The target was a GatB/YqeY domain-containing protein from an Acidobacteriota bacterium.

Target sequence: MKSREKTTVNVLRMILSDLHNRKIAAGEDLDKEQIVAALRTAVKQRREAAEQFSQGGRQDRAEAELGEIEVIKAYLPKLLESDELSAAVDEAIANTGASLPSDMGKVMGQLMSRYQGRVDGKLANALVRQRLAG

Starting nanobody, numbered sequentially along the chain: QVQLQESGGGLVQPGGSLRLSCAASGTTFGMDLWGWYRQAPGKERELVASILIYLLEIYAESVEGRFTISRDNVKNTLYLQMNSLKPEDTAMYYCRDVLSGSWGQGTQVTVSS

The two are predicted to dock like this:
């Protein structure tokens, strides 16, 4: 078995173990949004580890972490690009009737539900806040 | 041990459709990673599609938009719906439980005019 194939299997085994633990904690099957969120968290953790290894002079370990990220990303939905995200935000505001900053939650909720894991939450939040601030 | 049995292969004309099935028996858990692979004569086995649990799918670029992977959790059966078949899709198709490394025996798909 090639080293890359073994690394791929090990990464996916760790991911499935994490998803299993999350299912147990939730007491029910995970939905798509929960699974995508878990995968994005796993990517973020590995990106942080890669940065720490690089700063510590361990570029070999940093590259290993980046390689694991690529395995996980194969299962992630492609995020909406800037203009697609802007249009989706405008649609969500229109559909919810939002006009005030206090309406942020219902706009974000509708947006996240409609695009299920395709929305960069940080960018979307900034856009919605901008549009509702008037 | 997971035991895998493929079925649904056959001879089909270009543009036709087939649905492959892979019945799993033994110990299975709904948090699985399953895949369909294929091997054309003289080539290495290649990934066609995989599904993480029952929700997150990936596809080889050559089959995206034409093939659909799915799973029936009640029957513990993995499916591959193959539409718009081309001669280059001719291969032996295998089901795999990726984590255990177990393979099925294969089912032949032949696409010819």

All structures and outcomes described here were computed, and none was checked by experiment.

The first variant combined Glu57Thr and Ile58Lys in the nanobody's CDR2 and was predicted to improve binding. Glu57 had made no steady contact, and threonine only grazed target Ala74 and Tyr75. Ile58 had rested against Tyr75, while lysine reached Ala74 as well, plausibly using the long nonpolar stem beneath its charged tip. Elsewhere, binder Leu55, Leu56 and Leu99 lost some packing. Both changes were kept.

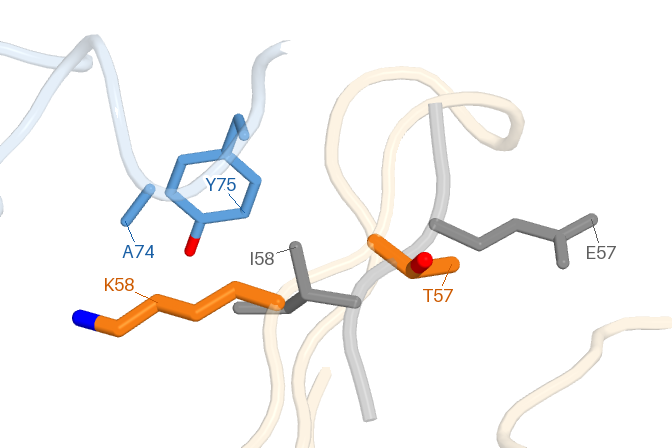
Ile58Lys and Glu57Thr near target Ala74 and Tyr75, with old side chains gray, new ones orange and target residues blue. Here and below, any dashes link polar atoms that lie close in one sampled model; only those that persist from model to model count as bonds in the text.

Met31Leu in CDR1, together with Leu99Ile and Gly101Leu in CDR3, was predicted to destabilize the complex. Neither side chain at binder position 31 held a steady contact. Ile99 retained the backbone hydrogen bond to target Arg13 and added packing on Arg13 and Leu16, while Leu101 reached target Met1, where glycine had touched nothing. These gains did not explain the outcome, and the variant was dropped.

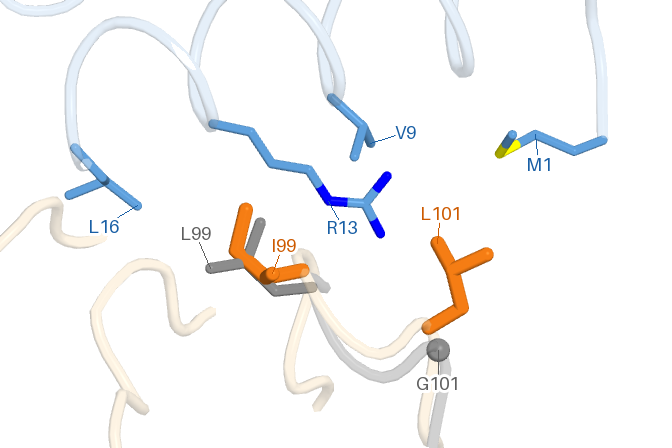
Leu99Ile and Gly101Leu with target Met1, Val9, Arg13 and Leu16.

Val98Glu, Leu99Ile and Gly101Leu, all in CDR3, were predicted to be harmful. Binder residue 98 brushed target Val9 before and after, and Leu101 now did so too. Ile99 kept its backbone bond to target Arg13 and met Leu16, which binder Asp32 stopped packing against. Both unfavorable variants so far had replaced Gly101, perhaps sacrificing useful backbone flexibility, but they also shared Leu99Ile.

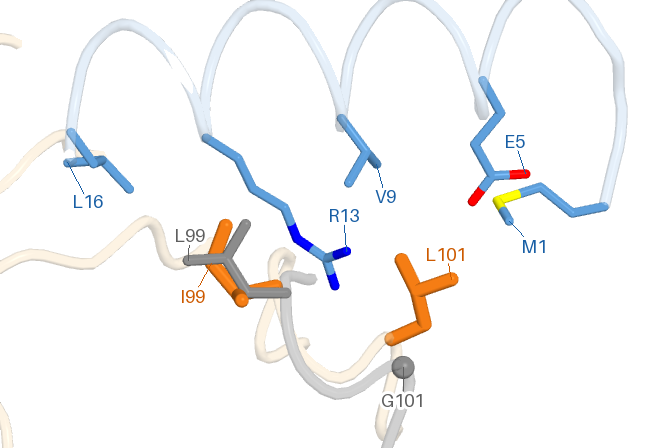
Leu99Ile and Gly101Leu with target Met1, Glu5, Val9, Arg13 and Leu16.

For Ser50Leu, Leu55Tyr and Leu56Phe in CDR2, the prediction was a large impairment of binding. The aromatic rings extended the packing: Tyr55 added target Ile35 to its contact with Lys32, and Phe56 added target Lys32 and Val36 to Ile35 and Tyr75. However, Ser50 had formed a hydrogen bond with target Tyr75, and leucine, which has no hydroxyl, scarcely touched that residue. The lost bond may have outweighed the added nonpolar surface.

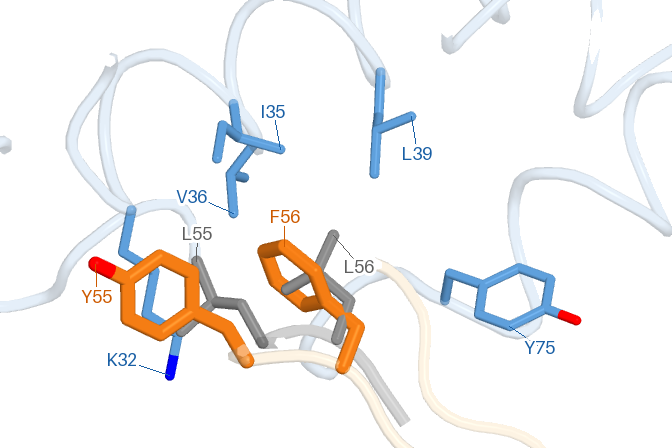
Leu56Phe and Leu55Tyr with target Lys32, Ile35, Val36, Leu39 and Tyr75.

Leu52Val, Lys58Ile and Leu99Phe were predicted to destabilize the complex severely, and no reliable binding arrangement emerged. In the best design so far, binder Leu52 lay against target Leu16 and Tyr75, Lys58 against Ala74 and Tyr75, and the Leu99 backbone bonded to Arg13. The new contacts could not be read. Since the starting design had accommodated Ile58, the shorter valine or bulkier phenylalanine seemed a likelier cause.

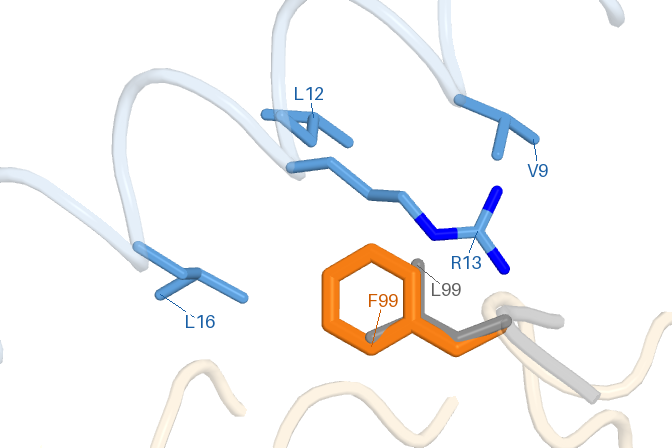
Leu99Phe with target Val9, Leu12, Arg13 and Leu16.

Leu33Val, Leu55Val and Leu99Ile, one in each CDR, were predicted to stabilize the complex. Binder residue 33 stayed on target Leu12 but exchanged Tyr75 for Leu16. Val55 added target Ile35 to its contact with Lys32. Ile99 kept the backbone bond to target Arg13 and packed on Leu12, Arg13 and Leu16, while binder Met31 gained target Leu19. Compact, branched side chains appeared to suit this leucine-rich helical surface. All three were carried forward, and the presence of Ile99 here made Gly101Leu the stronger suspect in the earlier setbacks.

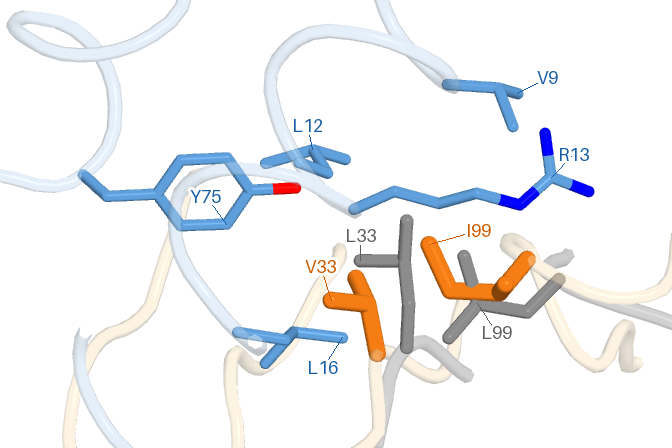
Leu99Ile and Leu33Val with target Val9, Leu12, Arg13, Leu16 and Tyr75.

Binding was predicted to be impaired by Ser50Thr, Arg96Tyr and Ile99Ser. Threonine preserved both the hydrogen bond and the packing with target Tyr75. In CDR3, Tyr96 met target Met1 and Val9 but could not reproduce the salt bridge from Arg96 to Glu5. The small, polar Ser99 only skimmed target Arg13 and Leu16, although binder Val98 took up a backbone bond to Arg13 and contact with Leu12. Losing the charge pair, the isoleucine's packing or both could account for the result.

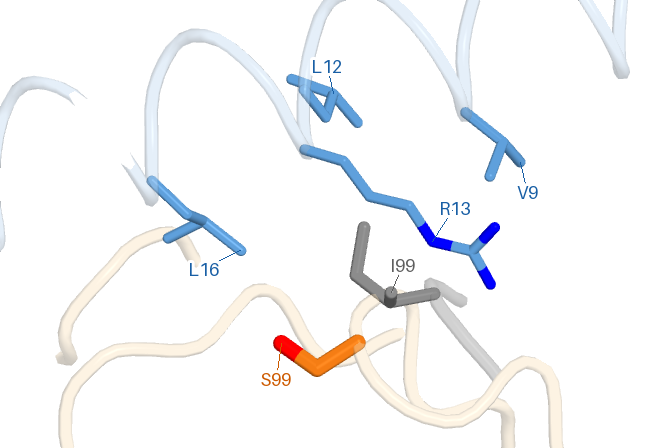
Ile99Ser with target Val9, Leu12, Arg13 and Leu16.

Phe29Asp and Asp32Asn in CDR1 were predicted to be harmless but brought no clear gain. Binder Phe29 had lacked a steady contact, and aspartate came just within reach of target Lys23 without forming a salt bridge. Binder residue 32 grazed target Leu16 whether charged or neutral. Both positions seemed peripheral, and neither change was adopted.

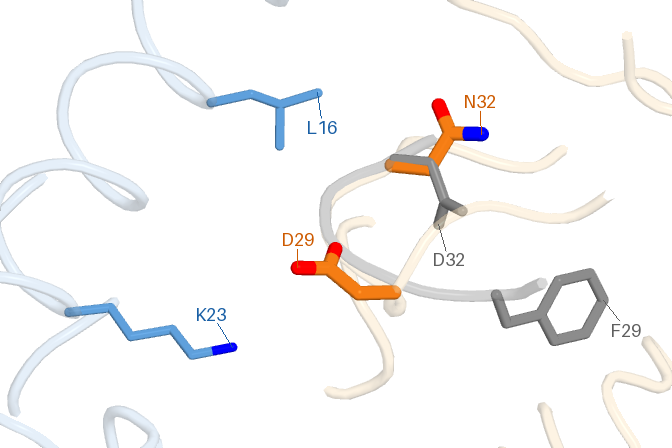
Asp32Asn and Phe29Asp with target Leu16 and Lys23.

Ile53Ala and Tyr54Gly in CDR2 were predicted to be helpful. Ile53 had packed on target Leu16 and Leu19, whereas alanine only brushed Leu19 and Ile35. Glycine gave up the hydrogen bond from Tyr54 to the backbone of target Leu30. Binder Val55 also lost target Lys32, and Ile99 lost its backbone bond to Arg13. These losses did not explain the improvement, though smaller residues may have relieved crowding or eased the loop's turn. This became the best design so far.

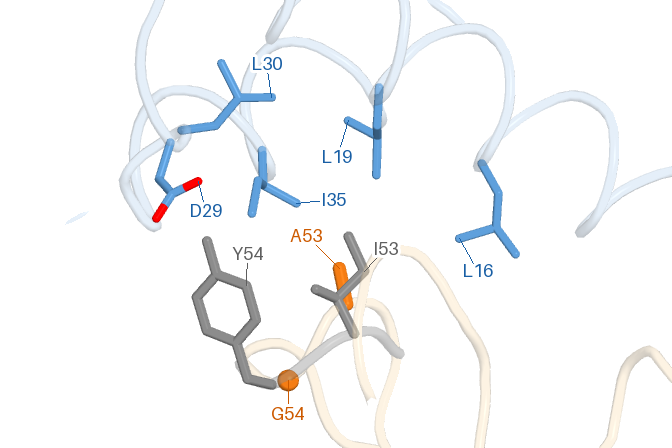
Ile53Ala and Tyr54Gly with target Leu16, Leu19, Asp29, Leu30 and Ile35.

The pair Ser50Leu and Lys58Tyr was predicted to be very harmful. Leu50 packed on target Tyr75 but lacked serine's hydrogen bond to it, and Tyr58 kept only target Ala74, where lysine had covered Tyr75 too. Both changes eroded the hold on the same tyrosine, suggesting that it was an important anchor.

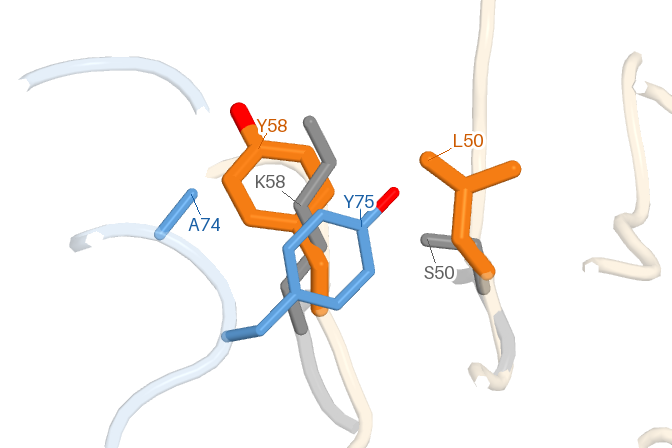
Lys58Tyr and Ser50Leu with target Ala74 and Tyr75.

Met31Leu, Asp32Asn and Val98Glu left predicted binding essentially unchanged. Binder residue 31 stayed on target Leu19 and traded Leu30 for His20, while residues 32 and 98 remained in only glancing contact with the target. Binder Ile99 recovered its backbone bond to target Arg13, and Leu52 lost target Leu16. The changes were not kept, but their neutrality added to the suspicion on Gly101Leu, which had earlier accompanied both Met31Leu and Val98Glu.

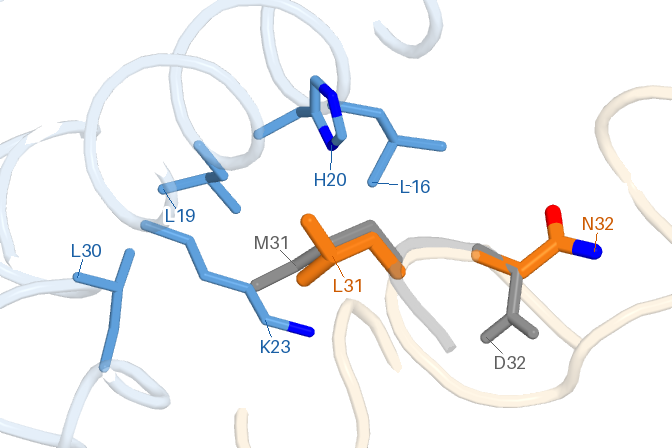
Met31Leu and Asp32Asn with target Leu16, Leu19, His20, Lys23 and Leu30.

With Asp32Leu, Ala53Asp and Arg96Tyr, the complex was predicted to be strongly destabilized. Binder Leu32 hardly touched target Leu16, just as aspartate had. Asp53 formed a salt bridge with target Lys23, but also put a charged residue against the nonpolar Leu19, from which binder Met31 withdrew. Tyr96 lost the salt bridge to target Glu5 and found no steady replacement. This was another unfavorable variant lacking Arg96, and the new charge pair did not rescue it.

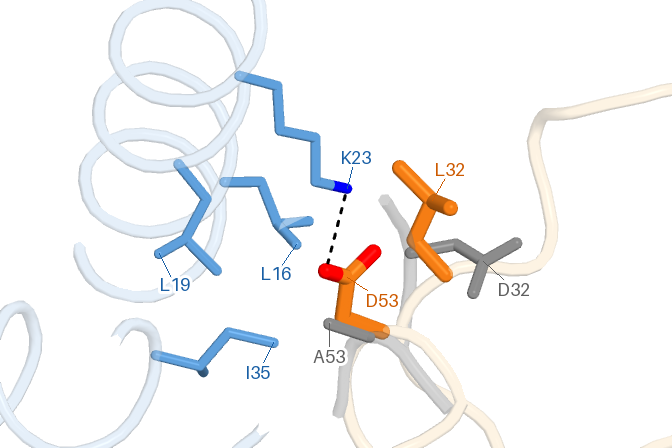
Ala53Asp and Asp32Leu with target Leu16, Leu19, Lys23 and Ile35.

Ser50Arg and Leu56Phe were predicted to impair binding greatly. Arg50 abandoned target Tyr75 for a salt bridge with Glu5, which also gained a hydrogen bond from binder framework residue Tyr37. Leu56 had nestled among target Lys32, Ile35, Val36, Leu39, Tyr75 and Pro77, but phenylalanine missed Leu39 and Pro77. The flat ring may have fitted this hollow less well, and extra bonds to Glu5 apparently could not compensate for the losses.

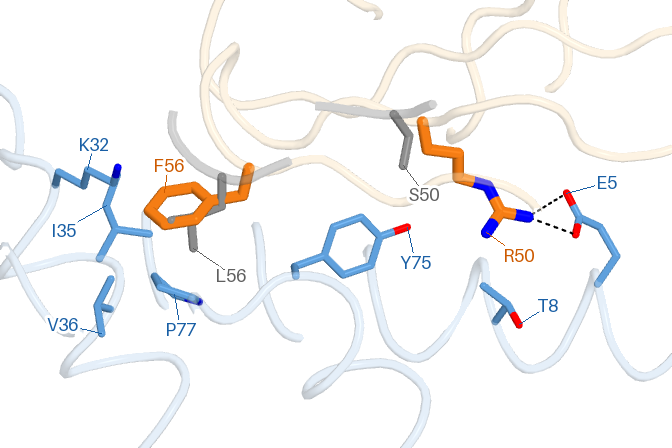
Leu56Phe and Ser50Arg with target Glu5, Thr8, Lys32, Ile35, Val36, Tyr75 and Pro77.

A large destabilization was predicted for Ser50Phe with Thr57Trp. Phe50 packed on target Tyr75 without a hydrogen bond, and Trp57 lost even threonine's light touch on Ala74 and Tyr75. Binder Leu56 came off Tyr75, while Lys58 exchanged its packing for hydrogen bonds to the backbone of target Ala74 and Leu76. The added bulk seemed to have disturbed the whole arrangement around Tyr75.

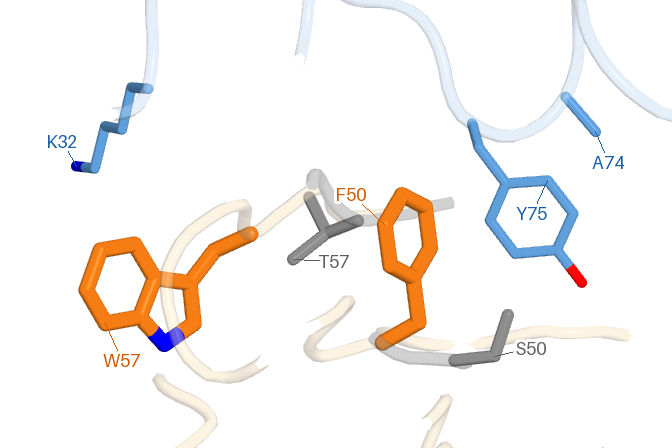
Ser50Phe and Thr57Trp with target Lys32, Ala74 and Tyr75.

Asp32Trp and Ala53Gly were predicted to be harmful. Tryptophan turned a glancing contact into packing on target Leu16 and Leu19, while glycine lost alanine's slight contact with Leu19. Binder Leu52 came away from target Leu16, and Val55 shifted from target Ile35 to Lys32. The large ring may have displaced existing packing, or a second consecutive glycine may have made CDR2 too flexible.

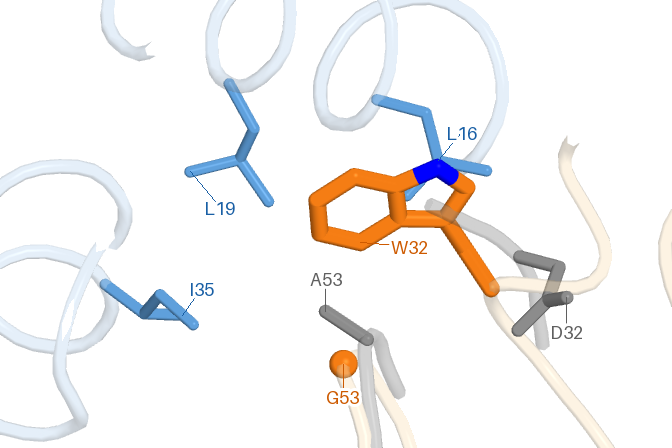
Asp32Trp and Ala53Gly with target Leu16, Leu19 and Ile35.

Met31Phe and Lys58Arg were predicted to be harmless, with no real advantage. Binder Phe31 added target His20 and Lys23 to methionine's contacts with Leu19 and Leu30. Arg58 lay on target Ala74 and Tyr75 as lysine had, consistent with their similar long, positively charged side chains. The broader contact earned no predicted benefit, so the best design so far was retained.

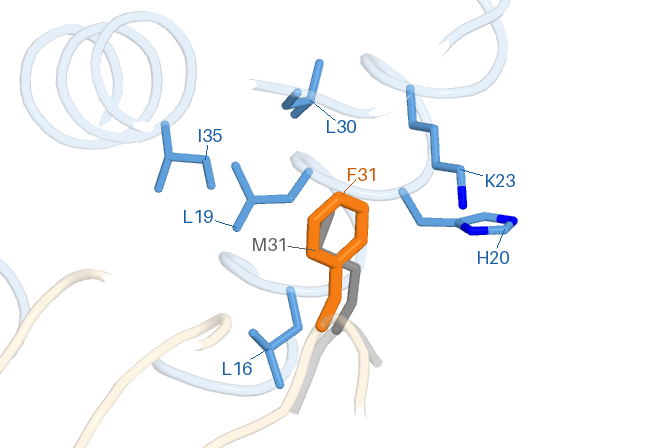
Met31Phe with target Leu16, Leu19, His20, Lys23, Leu30 and Ile35.

The best design overall was the Ile53Ala and Tyr54Gly variant, which also carried Leu33Val, Leu55Val, Glu57Thr, Ile58Lys and Leu99Ile. It was predicted to bind far better than the starting nanobody, with a confidently modelled interface.

Final sequence: QVQLQESGGGLVQPGGSLRLSCAASGTTFGMDVWGWYRQAPGKERELVASILAGVLTKYAESVEGRFTISRDNVKNTLYLQMNSLKPEDTAMYYCRDVISGSWGQGTQVTVSS

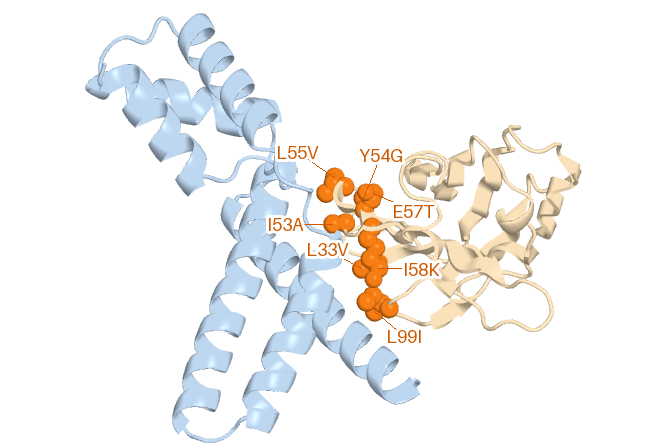
The whole final complex, with the target pale blue, the binder pale orange and side chains that differ from the start as orange spheres.

The predictions favored moderately sized nonpolar side chains against this target's helices: binder Val33 and Ile99 on target Leu12 and Leu16, Leu52 between Leu16 and Tyr75, Val55 on Ile35, and Leu56 in the hollow running from Lys32 to Pro77. Binder position 31 accepted methionine, leucine or phenylalanine against target Leu19. Around target Tyr75, they favored a small hydroxyl-bearing residue at binder position 50 and lysine or arginine at 58. Binder Arg96 supplied the positive partner for target Glu5, and small residues were preferred at binder positions 53 and 54.

The predictions argued most consistently against large residues at binder position 50, since every variant that lost its hydrogen bond to target Tyr75 fared much worse. Variants with phenylalanine at binder position 56, tyrosine at 96 or leucine at 101 were also disfavored. Because changes always came in groups, these individual preferences remained inferences. Overall, the predictions favored a compact fit that preserved the bonds to target Tyr75 and Glu5 over bulk that merely added contacts.